Q: What is the target here, and which molecule is meant to bind it? The sequences are these.
Target, TEN1: MLPSAGVYYFPWEINSSVPEGQTLRTFGRLCCYDLARSEAILTTQHNSAQYQVCVDTEFVEPFQALVGSSYMVLGEAEHREETSSPVVKARILSCVEGMNVALLEQAIQEQRKYFKERQEQRESSTS
Starting binder: DSSRAFRAMIRWAKALLRLLKSVKDEKQGEKILSFLVPEEDFEDEEDRAFLKALKKLIKKIQKQ

This is the structural model for those sequences.
């Protein structure tokens, strides 16, 4: 089975509405890591609010757990009964030093706009 | 129309360049670019070819 394309989610978009098993890409600053539970917490500030993404690290261990550093994640959403937000089961968990989160957000926003316009163009030409 | 998609592409490329310019380590920039522009994930062959070319151009500009 071929791996599916990841959907970009901002951390504040990862909630109960994310489809079970959805492959997604997201990011955040590593706040804490519990090796025994294979659990990492990424945080992001947006509009003066803090958002957390829980990441299951089982499939990427051992990884470099640099608390305070920015990470990029590719994985699948898994809903668990004890939490309202899904856990991301990471297949890629990469540290990126010096990443400007505001510029990252802008780049993702523009990417979304491009593919929205592209999709609208295709739909117009096929009807 | 087709000019809207093209202008959106240009804005996207500019945003990518700003982001990558803010990262001084070339290896870190390559990690970010590969993460944000995984051309193999796009279904349309023209999109994949165009995005591959875009990545090469951005990397060339980064080295200036």
């Amino acid at each position: 089975m071929l791996p599916s394309a990841g959907v970009y989610y901002f951390p504040w978009e990862i909630n109960s509405s994310v489809p079970e098993g959805q492959t997604l890409r997201t990011f955040g600053r590593l706040c804490c890591y519990d090796l025994a539970r294979s659990e990492a917490i990424l945080t992001t500030q947006h509009n003066s609010a803090q958002y957390q993404v829980c990441v299951d690290t089982e499939f990427v261990e051992p990884f470099q757990a640099l608390v305070g550093s920015s990470y990029m994640v590719l994985g699948e959403a898994e809903h668990r009964e004890e939490t309202s937000s899904p856990v991301v089961k990471a297949r890629i968990l990469s540290c990126v030093e010096g990443m400007n989160v505001a510029l990252l957000e802008q780049a993702i926003q523009e990417q979304r706009k491009y593919f929205k316009e592209r999709q609208e163009q295709r739909e117009s030409s096929t009807s | 129309d087709s000019s809207r998609a093209f202008r959106a592409m240009i804005r996207w490329a500019k945003a990518l360049l700003r982001l990558l310019k803010s990262v001084k380590d070339e290896k870190q920039g390559e990690k970010i670019l590969s993460f944000l522009v995984p051309e193999e994930d796009f279904e349309d062959e023209e999109d994949r070819a165009f995005l591959k070319a875009l990545k090469k151009l951005i990397k060339k500009i980064q080295k200036q």

A: The target is TEN1, a subunit of the CST complex, which helps maintain telomeres; the chain shown may be only one domain. The binder is a 64-residue minibinder made of three helices. Structures and outcomes alike are computed by a model, and nothing here has been measured.

Q: Where on TEN1 does the binder sit?

A: Along one face of a long target helix, from Leu103 to Arg122, and over nearby strands and loops. Binder helix 1 runs beside the target's Glu110, Tyr114 and Glu117. Helix 2 covers a greasier patch around the target's Met72, Val96 and Leu104. The loop after it lies near the target's Ala5 and Arg25, and helix 3 starts close to the target's Arg118 and Arg122.

Q: The first round puts leucine in place of Ser2, valine in place of Ala8 and threonine in place of Arg11, all on helix 1, and aspartate in place of Ile32 on helix 2. Does this variant still hold onto the target as well as before?

A: No, it is predicted to hold on far less well, and the parent stays as it was. The model finds no docked arrangement it trusts, so there are no new contacts to read. In the parent, Ile32 rests against the target's Met72, Val96 and Met99, and a charged aspartate probably suits that nonpolar spot badly.

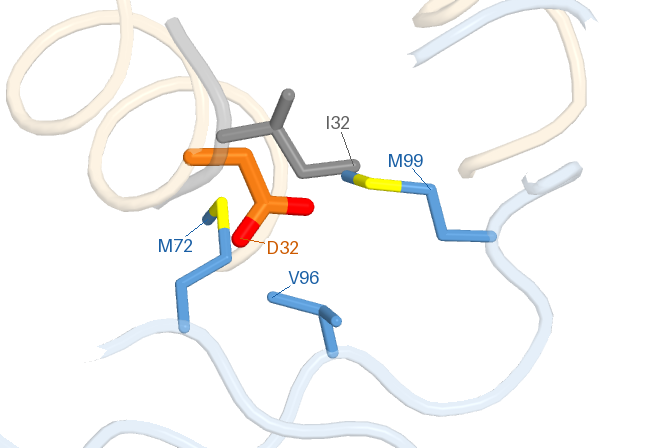
Aspartate in place of Ile32, near the target's Met72, Val96 and Met99; old side chain gray, new one orange, target residues blue. Throughout, dashed lines are the polar contacts of just the one model drawn; only those that persist from model to model count as bonds in the text.

Q: Next, arginine replaces Ala8, leucine Ile32, valine Leu36 and phenylalanine the loop's Asp41. Is that a stronger or a weaker candidate?

A: Neither; it is predicted to be about equivalent, so the parent stays. Arg8 forms a salt bridge with the target's Glu110 but lies near its like-charged Lys113. Leu32 keeps only Met99, Val36 loses Leu104 and Ile108, and Phe41 trades a salt bridge with the target's Arg25 for contact with Gly6. Gains and losses may roughly cancel.

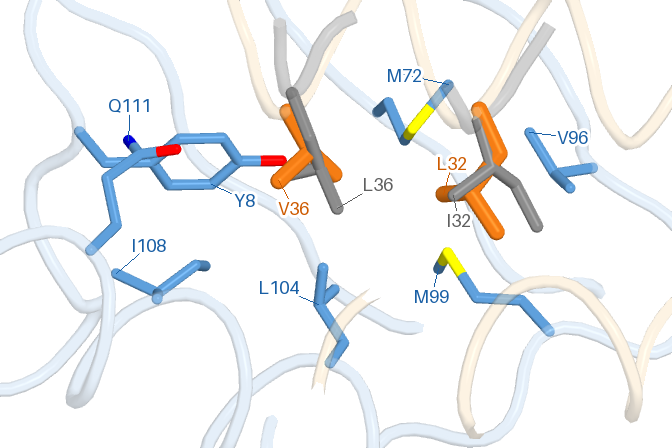
Valine in place of Leu36 and leucine in place of Ile32, near the target's Tyr8, Met72, Met99, Leu104 and Ile108.

Q: What do tyrosine in place of Ala15, isoleucine in place of Lys31, tryptophan in place of Asp41 and histidine in place of Leu51 do to the interaction?

A: They loosen it, by prediction, and the parent stays. Trp41 spreads over the target's Gly6, Tyr8, Arg25, Gln111 and Phe115, and Tyr15 adds Gln106. But Ile31 cannot keep Lys31's hydrogen bond to the backbone of the target's Cys95, and His51 loses Phe115. Losing polar partners may outweigh the wider contact.

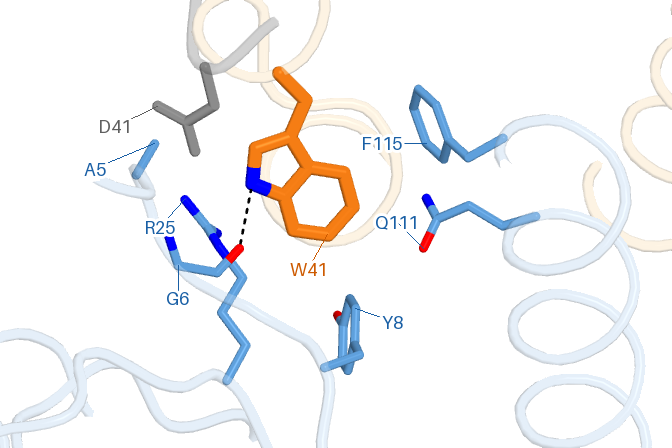
Tryptophan in place of Asp41, near the target's Ala5, Gly6, Tyr8, Arg25, Gln111 and Phe115.

Q: Now glutamate replaces Ala8, tryptophan Arg18, phenylalanine Leu36 and leucine the loop's Asp44. Does the variant hold on as well as before?

A: No, less well, the model expects, so the parent is unchanged. Phe36 reaches more of the target, adding Tyr8, Phe27 and Met72 to Leu104 and Ile108. Elsewhere, Glu8 sits near the like-charged Glu110, and Leu44 gives up Asp44's salt bridge with the target's Arg122. Those charge effects plausibly hurt.

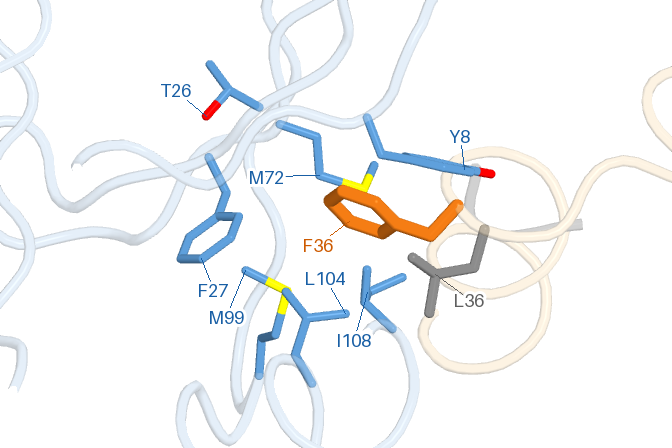
Phenylalanine in place of Leu36, near the target's Tyr8, Phe27, Met72, Leu104 and Ile108.

Q: Take tyrosine in place of Ala5, glutamate in place of Leu16, tyrosine in place of Phe35 and glutamine in place of Glu46. Stronger or weaker?

A: Far weaker, by prediction, and the parent stays. Phe35 had lain against the target's Arg25, Met72 and Val73, and Ala5 against Glu117; Leu16 and Glu46 had only marginal contact. No trustworthy pose emerges for the variant, so the contacts cannot say which mutation is at fault.

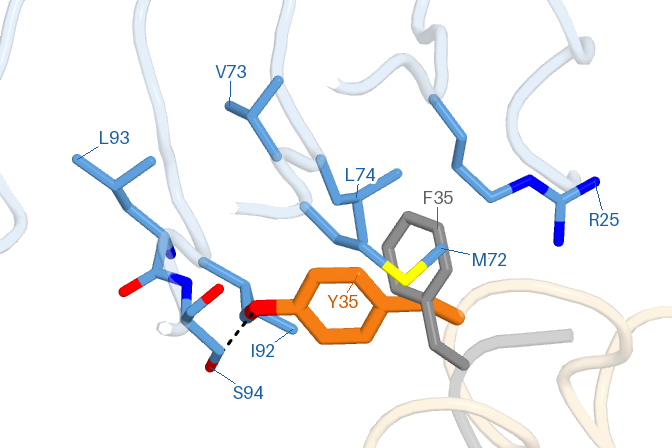
Tyrosine in place of Phe35, near the target's Arg25, Met72, Val73, Leu74 and Ile92.

Q: What happens with aspartate in place of both Ser2 and Ala5, methionine in place of Leu19 and leucine in place of Gln28?

A: The interaction is predicted to loosen; the parent stays. Met19 gains the target's Met99 and Asn100, and Leu28 keeps Val96 while losing a hydrogen bond to the backbone of Glu97. Asp5 exchanges contact with Glu117 for a hydrogen bond to Gln121. An acid so near the target's acidic Glu117 may be a poor match.

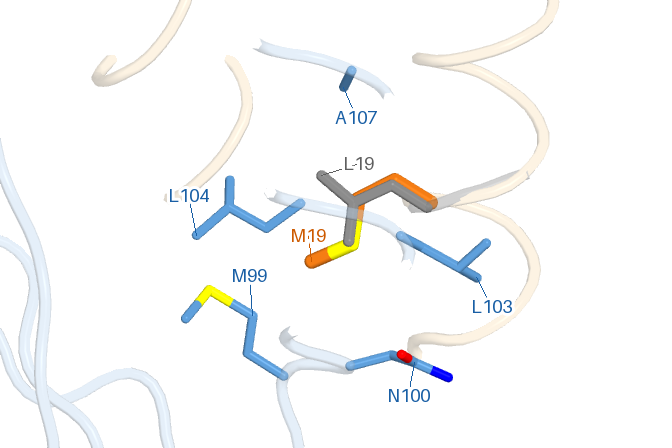
Methionine in place of Leu19, near the target's Met99, Asn100, Leu103 and Leu104.

Q: In the next round lysine replaces Ser2, phenylalanine Trp12 and asparagine Asp41. Does it hold on as well?

A: Yes, and better, according to the model, so all three mutations enter the parent. Lys2 now rests on the target's Gln121. Phe12 keeps Glu110, Gln111 and Tyr114 but leaves Phe115, which Asn41 takes up as it gives up the salt bridge with Arg25. Phe12 is smaller yet still aromatic, which may suit Tyr114, though the three mutations cannot be separated.

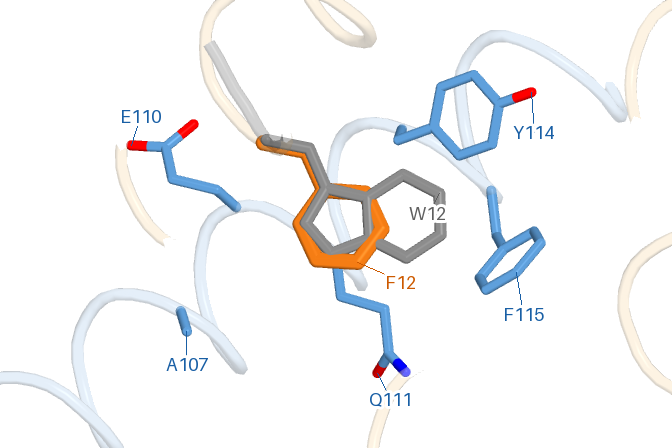
Phenylalanine in place of Trp12, near the target's Glu110, Gln111, Tyr114 and Phe115.

Q: From that parent, serine replaces Lys2, threonine Ala15, glutamine Leu36 and aspartate the loop's Phe42. Stronger or weaker?

A: Far weaker, it is predicted, so the parent stays. Thr15 and Gln36 gain hydrogen bonds, to the target's Gln106 and Glu110 and to Tyr8 respectively. But Gln36 loses Ile108, Asp42 loses Phe115, and Ser2 has little hold on Gln121. Polar groups probably fit poorly where Leu36 and Phe42 met nonpolar neighbours.

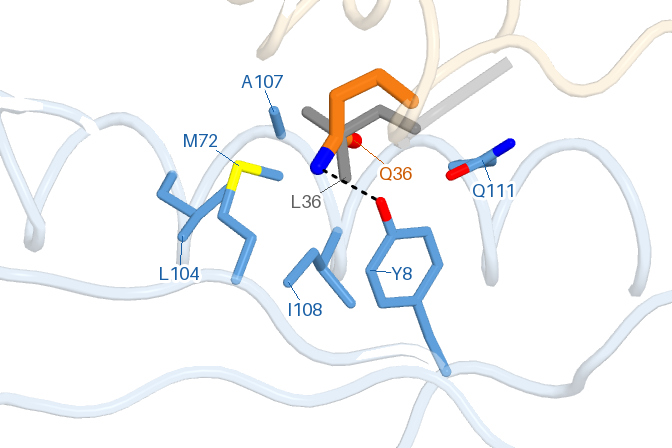
Glutamine in place of Leu36, near the target's Tyr8, Met72, Leu104, Ile108 and Gln111.

Q: What do alanine in place of Arg18, isoleucine in place of the loop's Pro38 and histidine in place of Phe50 on helix 3 do?

A: Nothing notable; the interaction is predicted to hold, and the parent stays. Ala18 settles on the target's Leu103, which Arg18 only grazed. Ile38 swaps Ala5 for Tyr8 and keeps Arg25. His50 stays against Tyr114 and adds a hydrogen bond. Each site keeps a partner, which may be why little changes.

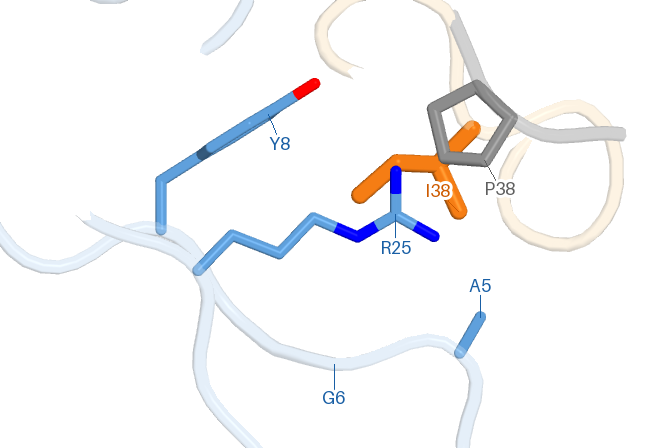
Isoleucine in place of Pro38, near the target's Ala5, Gly6, Tyr8 and Arg25.

Q: Try leucine in place of Ala15, alanine in place of Ser22 and arginine in place of Phe35. Does it hold on as well?

A: Yes, about as well, by prediction; the parent stays. Leu15 adds the target's Gln106, while Ser22 had little contact to lose. Arg35 keeps its backbone hydrogen bonds to Tyr8 and Arg25, stays on Met72, and gains Ile92 and a hydrogen bond to Ser94. Its long chain may serve nonpolar and polar neighbours at once.

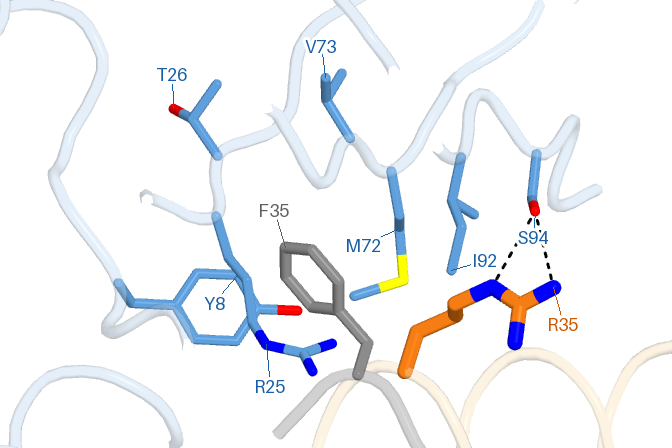
Arginine in place of Phe35, near the target's Tyr8, Arg25, Met72, Ile92 and Ser94.

Q: And leucine in place of Phe12, proline in place of Phe35 and tyrosine in place of the loop's Glu40: stronger or weaker?

A: Far weaker, the model predicts, and the parent stays. Leu12 keeps its predecessor's partners, but Tyr40 loses Ala5. Pro35 loses the backbone hydrogen bonds to the target's Tyr8 and Arg25, along with Met72, and the helix's bonds to Glu97 and Cys95 go too. Proline tends to disrupt helices, a likely cause here.

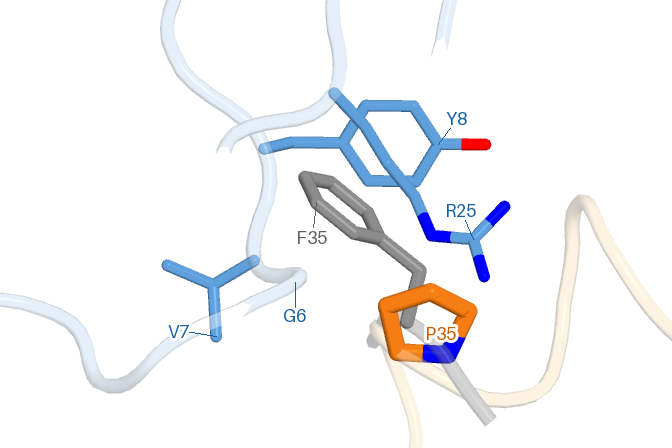
Proline in place of Phe35, with the old binder laid onto the new pose, near the target's Gly6, Val7, Tyr8 and Arg25.

Q: What do phenylalanine in place of Lys2, arginine in place of Ala5, lysine in place of Arg18 and tryptophan in place of Ile32 do?

A: They loosen the interaction greatly, by prediction, so the parent stays. Trp32 actually gains the target's Met72, Leu104 and a hydrogen bond to the backbone of Glu97. Arg5 bonds to Gln121 but crowds the like-charged Arg118, and Phe2 loses most of Lys2's contact with Gln121. Repulsion at Arg118 may contribute; the contacts do not account for so large a drop.

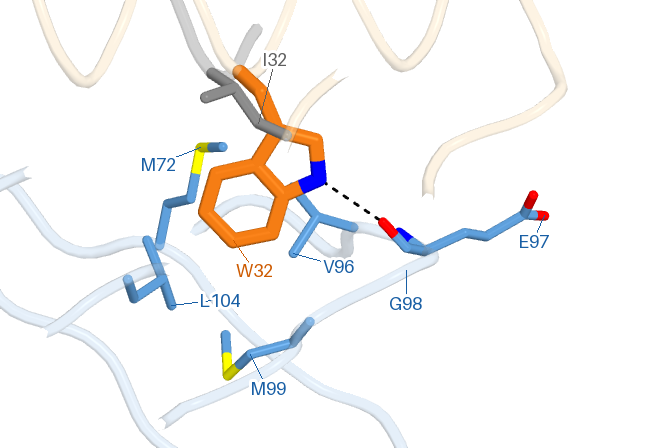
Tryptophan in place of Ile32, near the target's Met72, Val96, Glu97, Met99 and Leu104.

Q: Now aspartate replaces Ala8, glutamine Ala15, phenylalanine Leu19 and histidine Phe42. Does it hold on as well?

A: No, less well, it is predicted, and the parent stays. Gln15 adds the target's Gln106, Phe19 adds Met99, and His42 keeps Phe115. Asp8 touches Lys113 and Tyr114 but comes close to Glu117, and that like-charge pairing is a plausible cost.

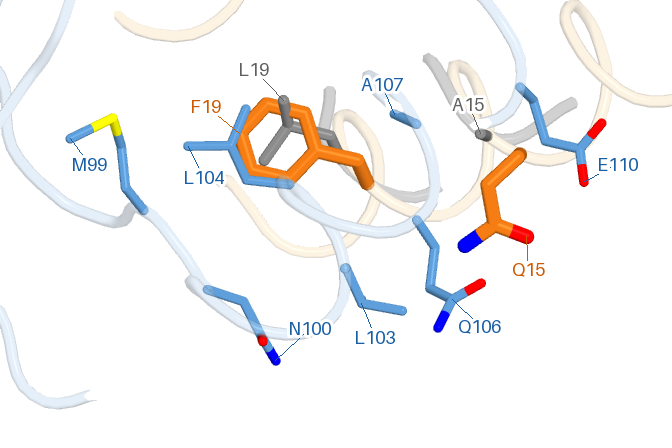
Phenylalanine in place of Leu19 and glutamine in place of Ala15, near the target's Met99, Leu103, Leu104, Gln106 and Glu110.

Q: Next come serine in place of Asp1, arginine in place of Met9, valine in place of Gln28 and methionine in place of Leu36. Stronger or weaker?

A: Stronger, by prediction, so all four join the parent. Residue 1 has no steady contact either way. Arg9 stays on the target's Tyr114 despite nearby Arg118, and Val28 keeps Val96 without the bond to Glu97. Met36 leaves Leu104 for Ala107, keeps Ile108, and gains a backbone hydrogen bond to Tyr8. A flexible nonpolar side chain may suit this patch, but no single mutation can be credited.

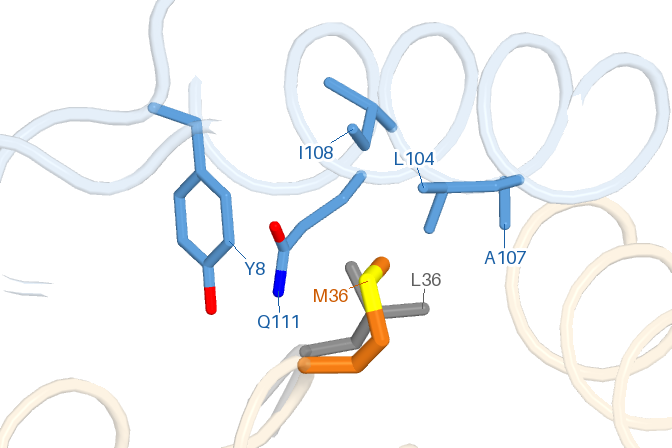
Methionine in place of Leu36, near the target's Tyr8, Leu104, Ala107, Ile108 and Gln111.

Q: What do histidine in place of Ala5, leucine in place of Ala15, tryptophan in place of Arg18 and glutamine in place of Pro38 do to this parent?

A: They loosen the interaction, the model predicts; the parent stays. New contacts abound: His5 meets the target's Tyr114, Arg118 and Gln121, Leu15 meets Gln106, Trp18 lies on Leu103, and Gln38 bonds to Tyr8. But Arg4 loses its salt bridge with Glu117, and Asp44 its own with Arg118, which may matter more.

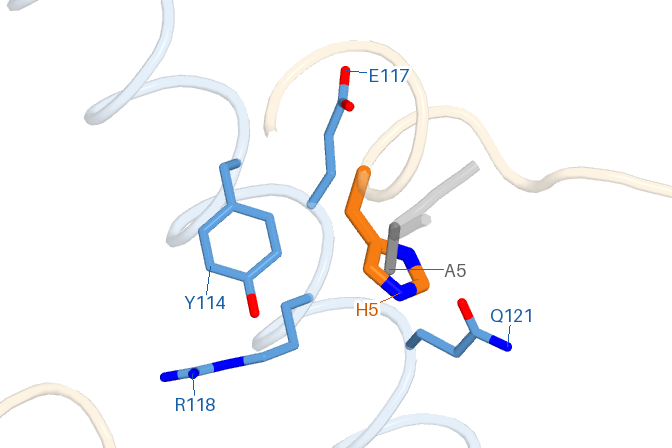
Histidine in place of Ala5, near the target's Tyr114, Glu117, Arg118 and Gln121.

Q: With serine in place of Ala5, proline in place of Arg11 and valine in place of Ile32, does it hold on as well?

A: No, less well, by prediction, and the parent stays. Ser5 loses the target's Glu117, and the shorter Val32 loses Met72. Pro11 still touches Glu110 but cannot form Arg11's salt bridge, and Arg4's salt bridges with Glu117 and Glu120 vanish too. Lost charge pairing is a likely factor.

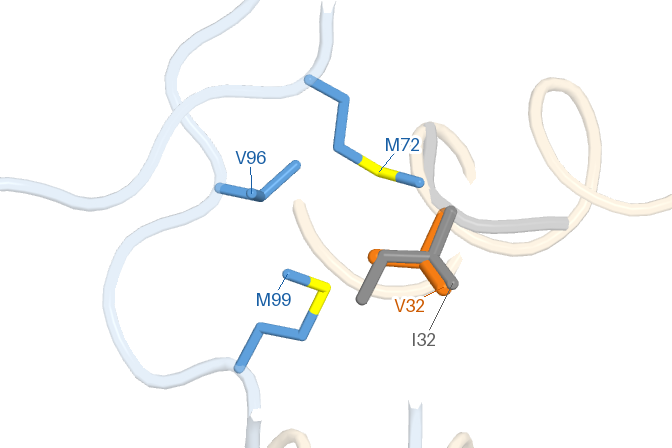
Valine in place of Ile32, near the target's Met72, Val96 and Met99.

Q: Consider alanine in place of Ser22, arginine in place of Lys31 and methionine in place of Phe35. Stronger or weaker?

A: Neither; it is predicted to be about equivalent, and the parent stays. Ala22 matters little by contact. Arg31 keeps the hydrogen bond to the backbone of the target's Cys95. Met35 keeps its backbone bonds to Tyr8 and Arg25, moving its side chain from those residues toward Leu74 and Ile92. Like replaces like in charge and in greasiness, which may explain the tie.

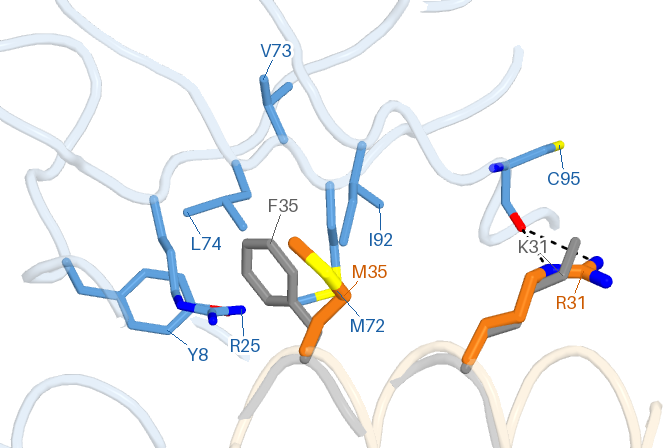
Methionine in place of Phe35 and arginine in place of Lys31, near the target's Tyr8, Arg25, Met72, Ile92 and Cys95.

Q: What do lysine in place of Phe12, isoleucine in place of both Phe35 and Met36, and serine in place of Phe50 do?

A: They loosen the interaction greatly, by prediction, so the parent stays. Phe12 had met the target's Glu110 and Gln111, Phe50 had met Tyr114, and residues 35 and 36 had covered the strands and Ile108. The model reaches no reliable pose. Swapping two aromatics for polar side chains may be part of it, but the cause cannot be isolated.

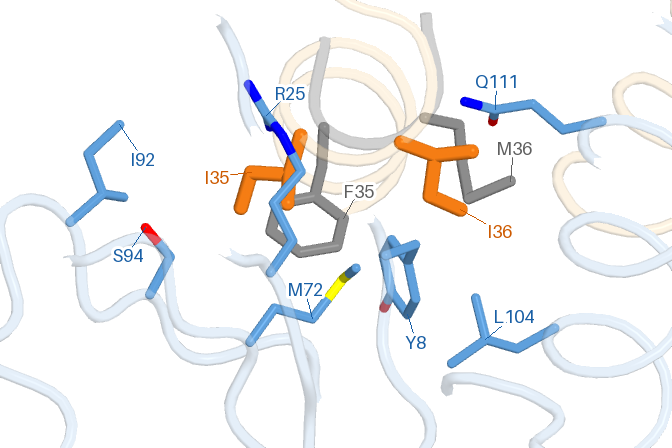
Isoleucine in place of Phe35 and of Met36, near the target's Tyr8, Arg25, Met72, Ile92 and Leu104.

Q: Then valine replaces Ala5, alanine Ser22, methionine Phe35 and threonine Leu51. Does it hold on as well?

A: Yes, and better, the model predicts, so all four enter the parent. Val5 keeps the target's Glu117 and adds Gln121. Met35 again keeps its backbone bonds and reaches Ile92, while Asn41 gains a hydrogen bond to the backbone of Gly6. Thr51, like Leu51, has no steady contact. The mutations at 22 and 35 made no clear difference alongside Arg31, so Val5's extra nonpolar bulk may help, though that is not isolated.

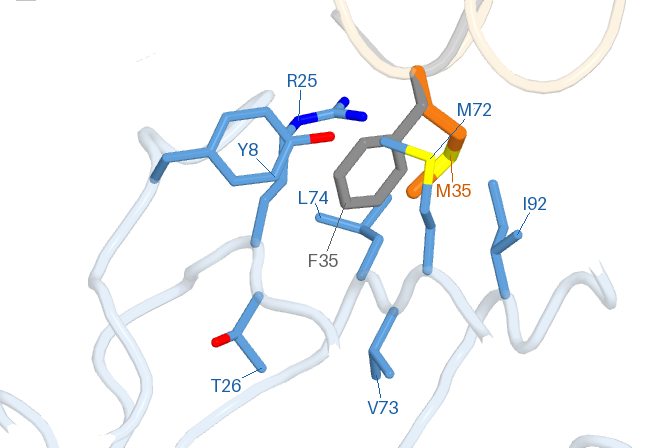
Methionine in place of Phe35, near the target's Tyr8, Arg25, Met72, Val73 and Ile92.

Q: Which design ends up best?

A: This last one, predicted to be far better than the start. It carries Ser1, Lys2, Val5, Arg9, Phe12, Ala22, Val28, Met35, Met36, Asn41 and Thr51.
Final binder: SKSRVFRARIRFAKALLRLLKAVKDEKVGEKILSMMVPEENFEDEEDRAFTKALKKLIKKIQKQ

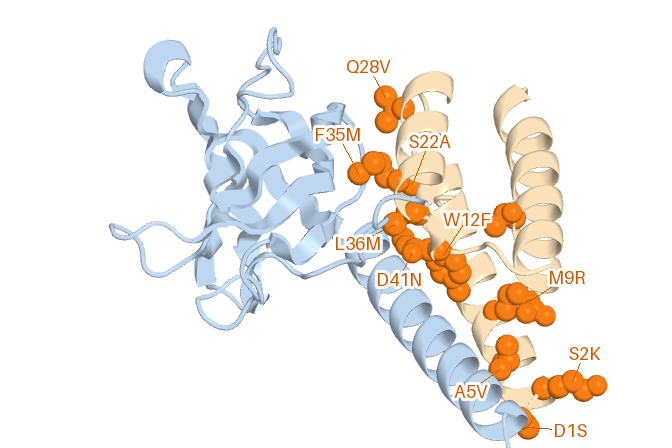
The whole final complex, target pale blue and binder pale orange, with side chains that differ from the start as orange spheres.

Q: So what does this target want from a binder?

A: The predictions favor a nonpolar helix 2 over the target's Met72, Val96 and Ile108. Position 32 does best with isoleucine: leucine ties, while valine, tryptophan and aspartate all appear in losing rounds. Position 36 favors methionine, with glutamine, phenylalanine and isoleucine in losing rounds. Position 35 accepts phenylalanine, methionine or even arginine, but proline there looks harmful. Position 31 favors lysine or arginine, for the backbone of Cys95.

On helix 1, position 12 favors phenylalanine, near Tyr114. Position 5 favors small and nonpolar, with valine in the best design; polar or charged choices there all sit in losing rounds. Alanine at 8 is safest, since acids there face Glu110 and Glu117. Arg4 and Arg11 pair with the target's acids, while Asp44 and Asp47 answer its Arg118 and Arg122. In the loop, Phe42 is worth keeping against Phe115.

Most mutations came in groups, so these are leanings rather than rules. Above all, more contacts did not reliably mean a better prediction: charge matching, intact helices and a nonpolar center are the safer guides.